The surface covered by this binder, a nanobody, is a patch of helices and loops with a little strand, on an ABC transporter from Planctomycetaceae (the sequence may be a single domain). All structures and binding effects here are computed, not measured in a laboratory.

Target: MKFQLVLQFNGAVISDYDSLVDLESVLIDQIQVDGKTIVDGHDFGSSEMNLFMTVDDPAKVLSQIRTQIEHPLMNRFKAGYRPVSEDGFHAIWPESLHEFSIK

Starting binder: QVKLEESGGGLVQAGGSLRLSCAASGSTFNILAMGWFRQAPGKEREFVADILASSGKAYYADSVKGRFTIYRDNYKNTVYLQMNSLKPEDTAVYYCNAGLRDDPDEYWGQGTQVTVSS

Predicted structure:
Amino acid sequence: MKFQLVLQFNGAVISDYDSLVDLESVLIDQIQVDGKTIVDGHDFGSSEMNLFMTVDDPAKVLSQIRTQIEHPLMNRFKAGYRPVSEDGFHAIWPESLHEFSIK
Amino acid sequence: QVKLEESGGGLVQAGGSLRLSCAASGSTFNILAMGWFRQAPGKEREFVADILASSGKAYYADSVKGRFTIYRDNYKNTVYLQMNSLKPEDTAVYYCNAGLRDDPDEYWGQGTQVTVSS
Repeated sequence: MKFQLVLQFNGAVISDYDSLVDLESVLIDQIQVDGKTIVDGHDFGSSEMNLFMTVDDPAKVLSQIRTQIEHPLMNRFKAGYRPVSEDGFHAIWPESLHEFSIK
Repeated sequence: QVKLEESGGGLVQAGGSLRLSCAASGSTFNILAMGWFRQAPGKEREFVADILASSGKAYYADSVKGRFTIYRDNYKNTVYLQMNSLKPEDTAVYYCNAGLRDDPDEYWGQGTQVTVSS
């Protein structure tokens, strides 16, 4: 079963589109090589920015990202996931996060 | 726990320069990145610059690219923000920020005022 994993950043901590695109490239280079994860792109909203991934195991991939990736934005996100067949998100990071949605 | 102390703010004429400093102390082993944000009266806090602890790769807001340079002392947990060609719109309280690996909390300094007169 495939899931959409979303990393979401507050616009106040991201100055421009280039910082998000740089992180996306790092994820392609270091995470997508597992052969099971696809970095699907991003959007740039009014107050948030989202990176989208298709994964087999959201918790495992998130743990891999948090431990392997060297980028300033890795301390500045929240994350949610959903089965690709469903509309609703489950909050997954930080552990205190109760709700997750995309605007 | 990390404690951040900023210094170097002040009053300067447009076109001038200032250098801000931020010293980190406490449990600094896991610092992933340090950086600067600023907040002008009536505005939201905005990103200025970041520097990655491991590689020294720097990131800048578009509004400061080419004018501001962030760098760090390799032997101290101290980052600097060299601000050149200052404009009145750079007037703000500047806050040092640190993010730690595997810690969702961000750490902030008390802020230092920068005022650019025309």

Residues are numbered sequentially along each chain, not by an antibody scheme. Edits are always to the binder, and each mutant is made from and compared with the running best, initially the starting binder.

## Mutant 1: CDR3

Glycine 99 goes to leucine and glutamate 106 to aspartate. The starting binder has no reliable pose, so their contacts are unknown. Is this mutant a poorer binder?

Prediction: Yes, a poorer binder. It also lacks a reliable pose, leaving no contacts to explain the loss.

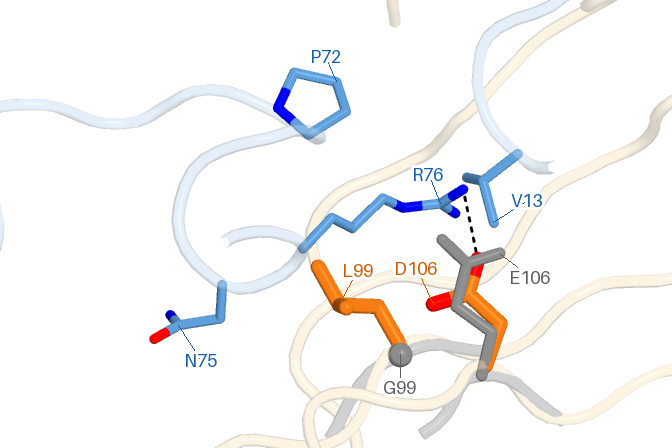
Glycine 99 to leucine and glutamate 106 to aspartate near target Pro72, Asn75 and Arg76, with the old binder laid onto the new pose (old side chains gray, new orange, target blue). Only one of the repeated predictions is pictured each time, with dashes for its possible hydrogen bonds; the description keeps to bonds found in a majority of the models.

## Mutant 2: CDR2 and CDR3

Leucine 52 goes to lysine and aspartate 105 to threonine, again with no known contacts. Does this leave affinity intact?

Prediction: No, affinity drops. The pose remains uncertain, and neither edit can be singled out.

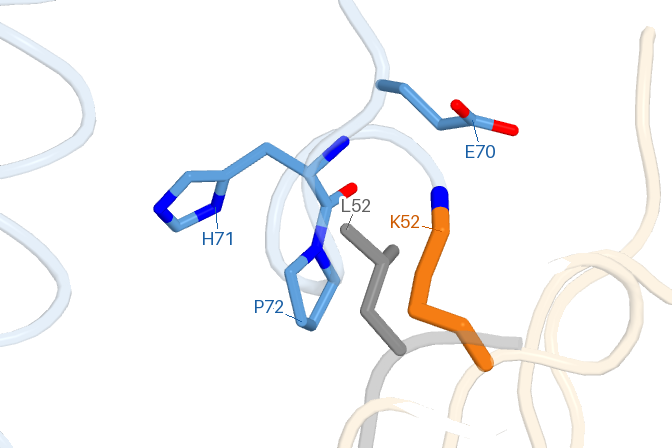
Leucine 52 to lysine, with target Glu70, His71 and Pro72.

## Mutant 3: CDR3

Aspartate 102, its partners also unknown, goes to asparagine. Is the effect on affinity enhancing, neutral or detrimental?

Prediction: Strongly enhancing, and this becomes the running best. A credible pose appears, with Asn102 grazing target Arg66 and Thr67. Such light contact hardly explains the gain; shedding a negative charge may help against this acid-rich target.

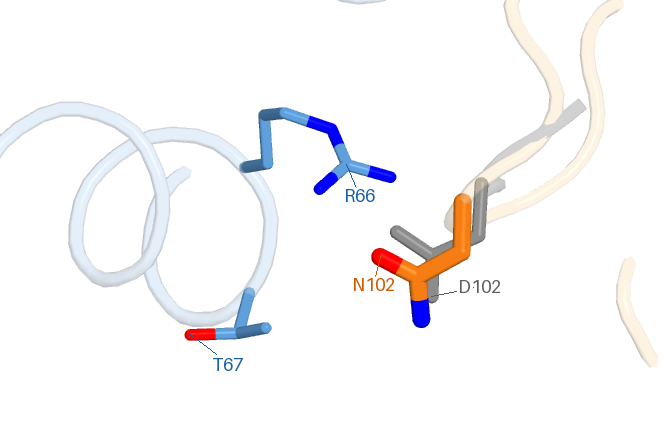
Aspartate 102 to asparagine, with target Arg66 and Thr67.

## Mutant 4: CDR1 and CDR3

Leucine 32 goes to histidine and aspartate 105 to asparagine. Leu32 rests against target Glu70 and Met74, while Asp105 brushes target Asn75. Is this an upgrade?

Prediction: No, a downgrade. His32 hydrogen-bonds to target Asn75, which Asn105 still brushes, and binder Arg101 stops packing against target Glu70. The new bond may not repay the lost packing, though either edit could be responsible.

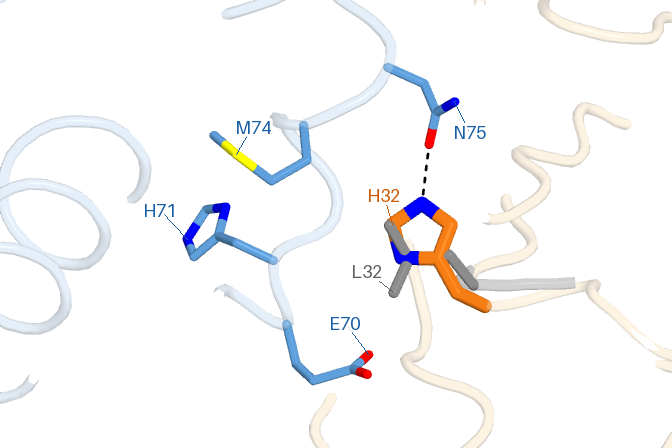
Leucine 32 to histidine, with target Glu70, His71, Met74 and Asn75.

## Mutant 5: CDR2

Leucine 52, nestled against target Glu70, His71 and Pro72, goes to phenylalanine. Is the mutant a poorer binder?

Prediction: Yes, much poorer. The pose becomes unreliable. Both side chains are hydrophobic, so the site probably depends on leucine's size and shape.

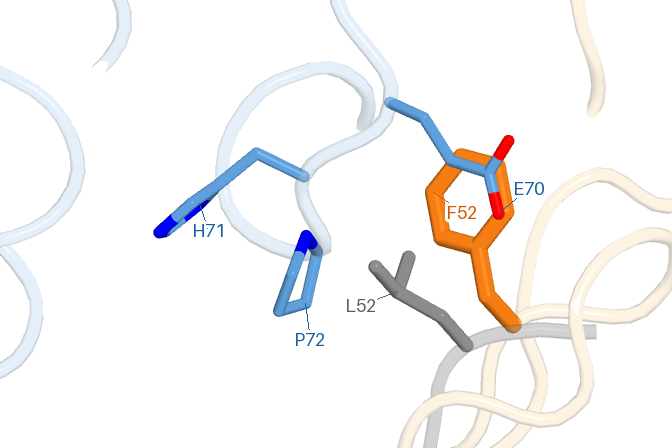
Leucine 52 to phenylalanine, with target Glu70, His71 and Pro72.

## Mutant 6: CDR2

Aspartate 50 goes to phenylalanine. Asp50 lies against target Pro72 and forms a salt bridge with target Arg76. Does affinity stay intact?

Prediction: No, it drops sharply. No dependable pose remains, likely because the ring adds bulk and cannot pair with the arginine's charge.

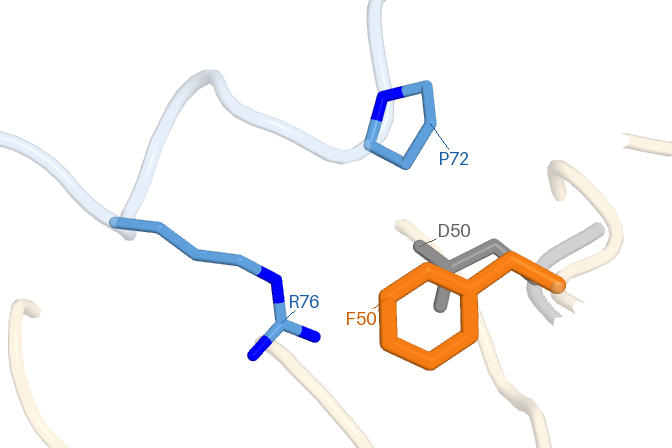
Aspartate 50 to phenylalanine, with target Pro72 and Arg76.

## Mutant 7: CDR2

Serine 54, hydrogen-bonded to target Glu70, goes to asparagine. Is this enhancing, neutral or detrimental?

Prediction: Neutral. Asn54 only skims target Glu70, and binder Arg101 loses its packing there, so the serine's bond seems dispensable.

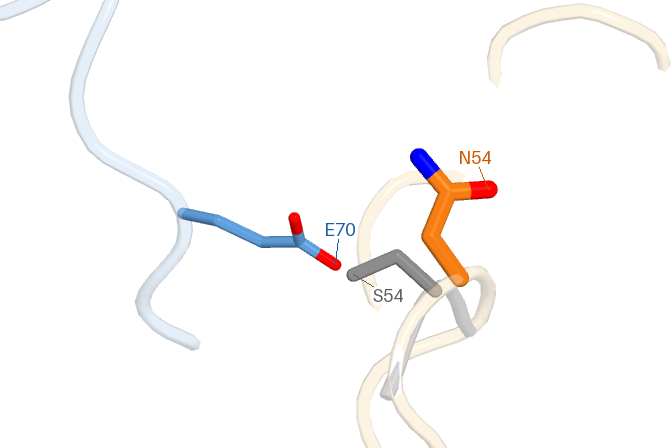
Serine 54 to asparagine, with target Glu70.

## Mutant 8: CDR3

Leucine 100, which makes a backbone hydrogen bond with target Asn75, goes to phenylalanine. Is it an upgrade?

Prediction: No, more of a sidegrade. Phe100 keeps the bond, which presumably depends little on the side chain.

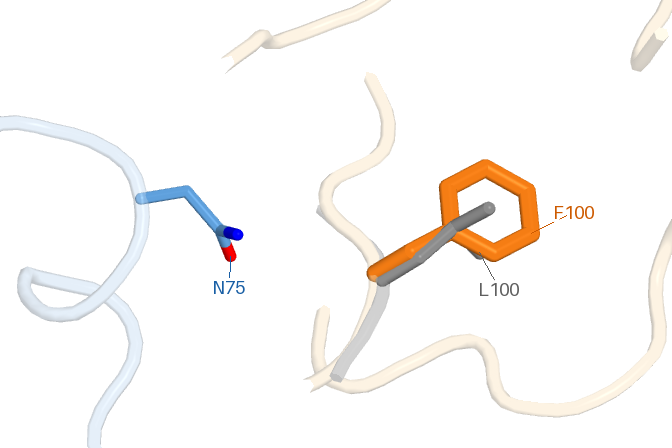
Leucine 100 to phenylalanine, with target Asn75.

## Mutant 9: CDR2 and CDR3

Alanine 58 goes to threonine and arginine 101 to phenylalanine. Ala58 has no consistent partner; Arg101 lies along target Glu70 and forms a salt bridge with it. Is this a poorer binder?

Prediction: Yes, far poorer. The binder can no longer be placed reliably. Phenylalanine may fail to replace what arginine supplies, or threonine may disturb CDR2; the effects cannot be separated.

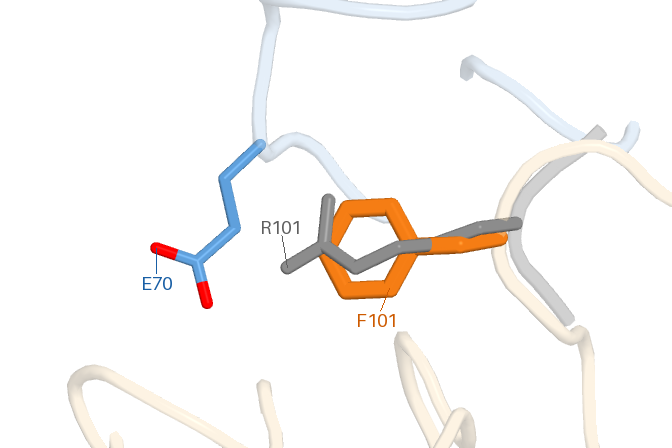
Arginine 101 to phenylalanine, with target Glu70.

## Mutant 10: CDR3

Arginine 101, with its packing and salt bridge at target Glu70, goes to tryptophan. Is affinity left intact?

Prediction: Affinity actually increases, giving a new running best. Trp101 spreads across target Thr67, Gln68, Ile69 and Glu70. Binder Ser54 and Ser55 gain backbone hydrogen bonds with Glu70, replacing Ser54's earlier bond. The broad indole ring apparently earns more through packing than the salt bridge provides.

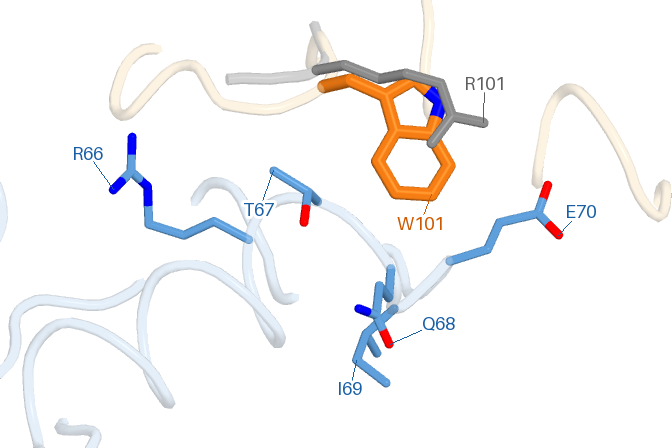
Arginine 101 to tryptophan, with target Arg66 through Glu70.

## Mutant 11: CDR2 and CDR3

Serine 54 goes to arginine and aspartate 103 to glutamate. They make backbone hydrogen bonds with target Glu70 and Asn75, respectively. Is the pair enhancing, neutral or detrimental?

Prediction: Enhancing, and both edits carry forward. The bonds persist, and Arg54 also leans on target Glu70. A long, positive side chain plausibly suits that acidic neighbor, but neither edit is tested alone.

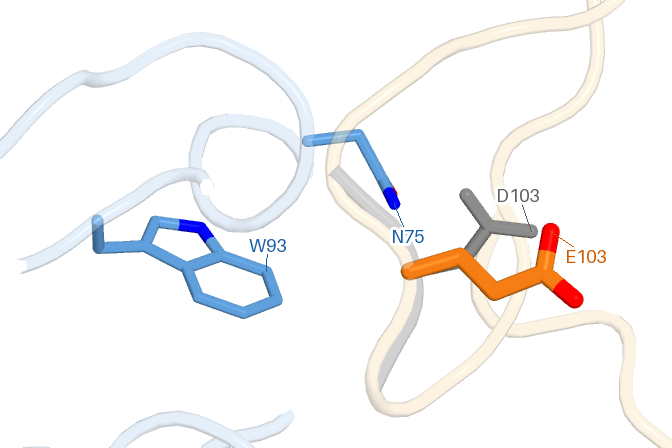
Aspartate 103 to glutamate, with target Asn75 and Trp93.

## Mutant 12: CDR3

Tryptophan 101, covering target Thr67 through Glu70, goes back to arginine. Is this an upgrade?

Prediction: No, a downgrade. Binder Arg101 and Arg54 both form salt bridges with target Glu70, and binder Leu32 settles against it. However, the ring's packing is gone, as are the hydrogen bonds from binder Arg54 and Ser55 to Glu70. Charge pairing seems a poor exchange for that close fit.

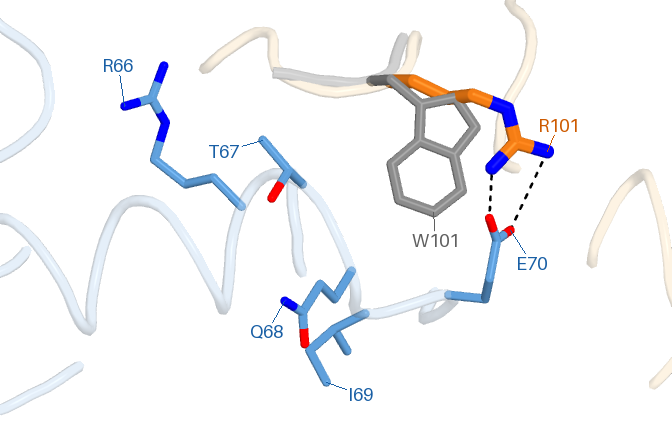
Tryptophan 101 to arginine, with target Arg66 through Glu70.

## Mutant 13: CDR1

Isoleucine 31, which has no lasting target contact, goes to leucine. Is the mutant a poorer binder?

Prediction: No, an equivalent binder. Leu31 also stays clear of the target, which probably explains the tolerance. Neighboring Leu32 gains contact with target Glu70, without evident benefit.

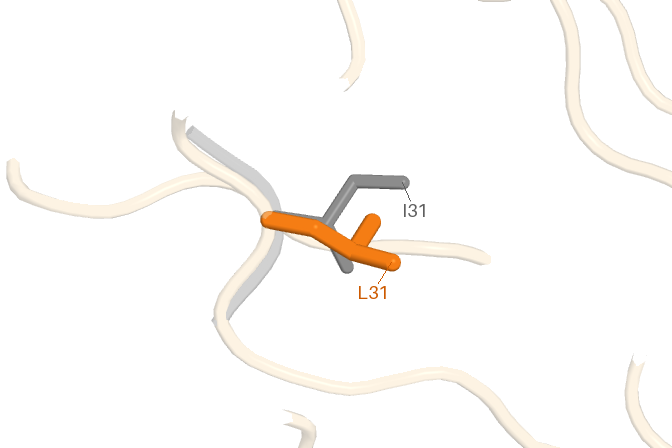
Isoleucine 31 to leucine, with no target residue close enough to draw.

## Mutant 14: CDR1 and CDR3

Isoleucine 31 again goes to leucine, now with aspartate 105 to glutamate. Ile31 is off the interface, and Asp105 just reaches target Asn75. Does affinity stay intact?

Prediction: Yes, it is intact. Leu31 and Leu32 behave as in the previous mutant, and Glu105 only grazes target Asn75, so lengthening this peripheral acid seems to matter little.

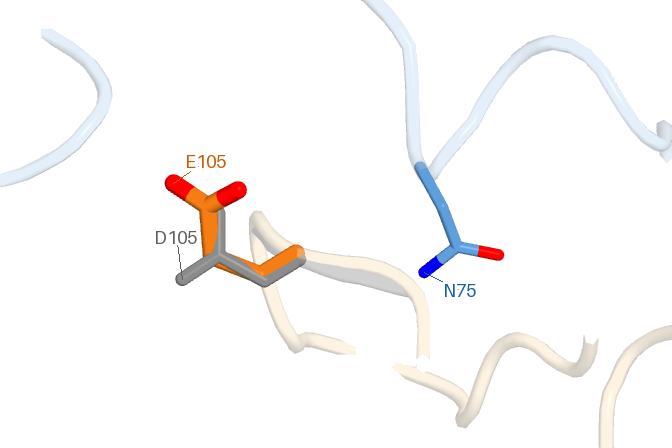
Aspartate 105 to glutamate, with target Asn75.

## Mutant 15: CDR2

Leucine 52, still against target Glu70, His71 and Pro72, goes to arginine. Is this enhancing, neutral or detrimental?

Prediction: Strongly detrimental. No trustworthy pose survives, despite the nearby acid. Together with the phenylalanine and lysine mutants (the latter carrying a second edit), this suggests a snug site for a compact hydrophobic group.

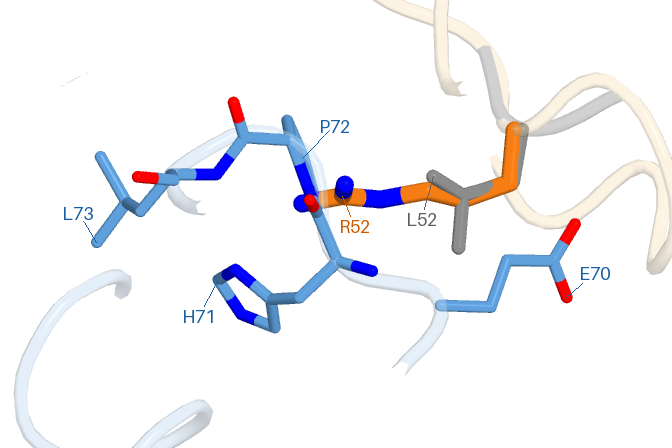
Leucine 52 to arginine, laid onto the earlier design's pose, with target Glu70 through Leu73.

## Mutant 16: CDR2 and CDR3

Tyrosine 59 goes to asparagine and glycine 99 to serine. Tyr59 hydrogen-bonds to target Asp22 and presses against Asp22, His71 and Pro72; Gly99 skims target Asn75. Is this an upgrade?

Prediction: No, a large downgrade. The pose turns uncertain. Asparagine is probably too short to span the tyrosine's site, though serine may also crowd CDR3.

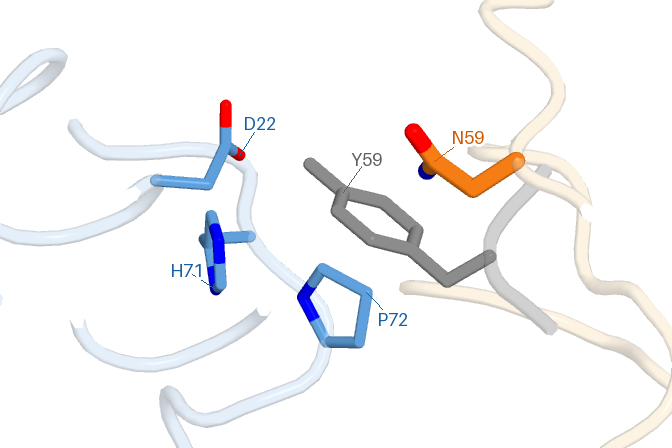
Tyrosine 59 to asparagine, with target Asp22, His71 and Pro72.

## Mutant 17: CDR2

Tyrosine 59, bridging target Asp22, His71 and Pro72, goes to methionine. Is the mutant a poorer binder?

Prediction: Yes, much poorer. Met59 touches target Ser19 and Pro72 but loses Asp22 and His71. Binder Leu32 gains packing with target Glu70 and binder Asn97 a hydrogen bond to target Arg76, while binder Glu106 loses packing with target Asn75. The site likely needs tyrosine's combination of ring and hydroxyl.

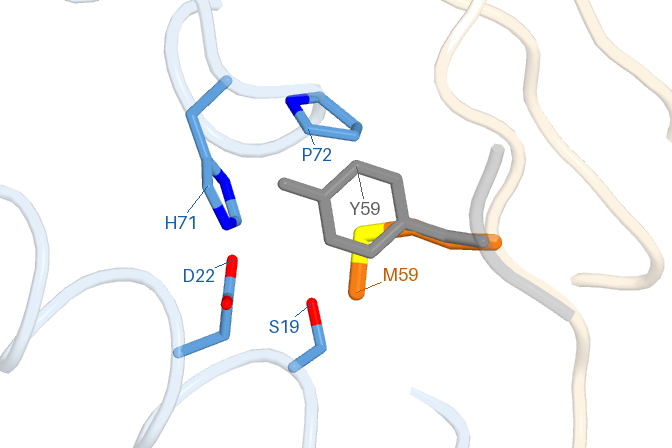
Tyrosine 59 to methionine, with target Ser19, Asp22, His71 and Pro72.

## The overall best

Mutant 11 finishes best, carrying serine 54 to arginine, arginine 101 to tryptophan, aspartate 102 to asparagine and aspartate 103 to glutamate. It is predicted to bind far better than the starting binder, with moderate confidence in the modelled interface.

Final binder: QVKLEESGGGLVQAGGSLRLSCAASGSTFNILAMGWFRQAPGKEREFVADILARSGKAYYADSVKGRFTIYRDNYKNTVYLQMNSLKPEDTAVYYCNAGLWNEPDEYWGQGTQVTVSS

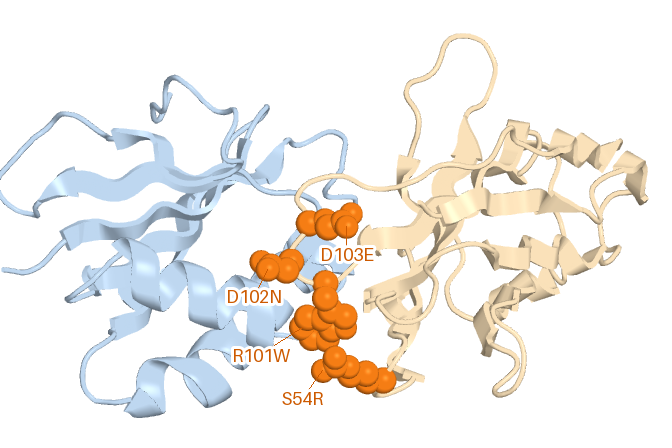
The final complex, with the target pale blue, the binder pale orange and side chains that differ from the start as orange spheres.

## What this target wants

The predictions favor a close fit along target Arg66 to Arg76. In CDR3, they favor tryptophan at binder position 101, covering target Thr67 through Glu70, and neutral asparagine at 102, which finally hydrogen-bonds to target Arg66. In CDR2, they favor leucine at 52 and tyrosine at 59, both against target His71 and Pro72, and aspartate at 50, paired with target Arg76. Arg54 and Glu103 are favored as a pair.

Around this core, binder Ser55 hydrogen-bonds to target Glu70, and binder Lys57, Lys65 and Glu106 form salt bridges with target Asp22, Asp18 and Arg76, respectively. Binder Phe37, Phe47 and Pro104 rest against target Arg76, Ser15 and the Trp93–Pro94 pair, respectively. Binder Asp62 sits near target Asp16 and Asp18, a possible repulsion that remains untested.

Binder positions 31, 100 and 105 tolerate modest changes without predicted gain. The predictions argue against bulky or charged replacements at 52, a ring at 50, losing the tyrosine at 59, and trading tryptophan's packing at 101 for a salt bridge.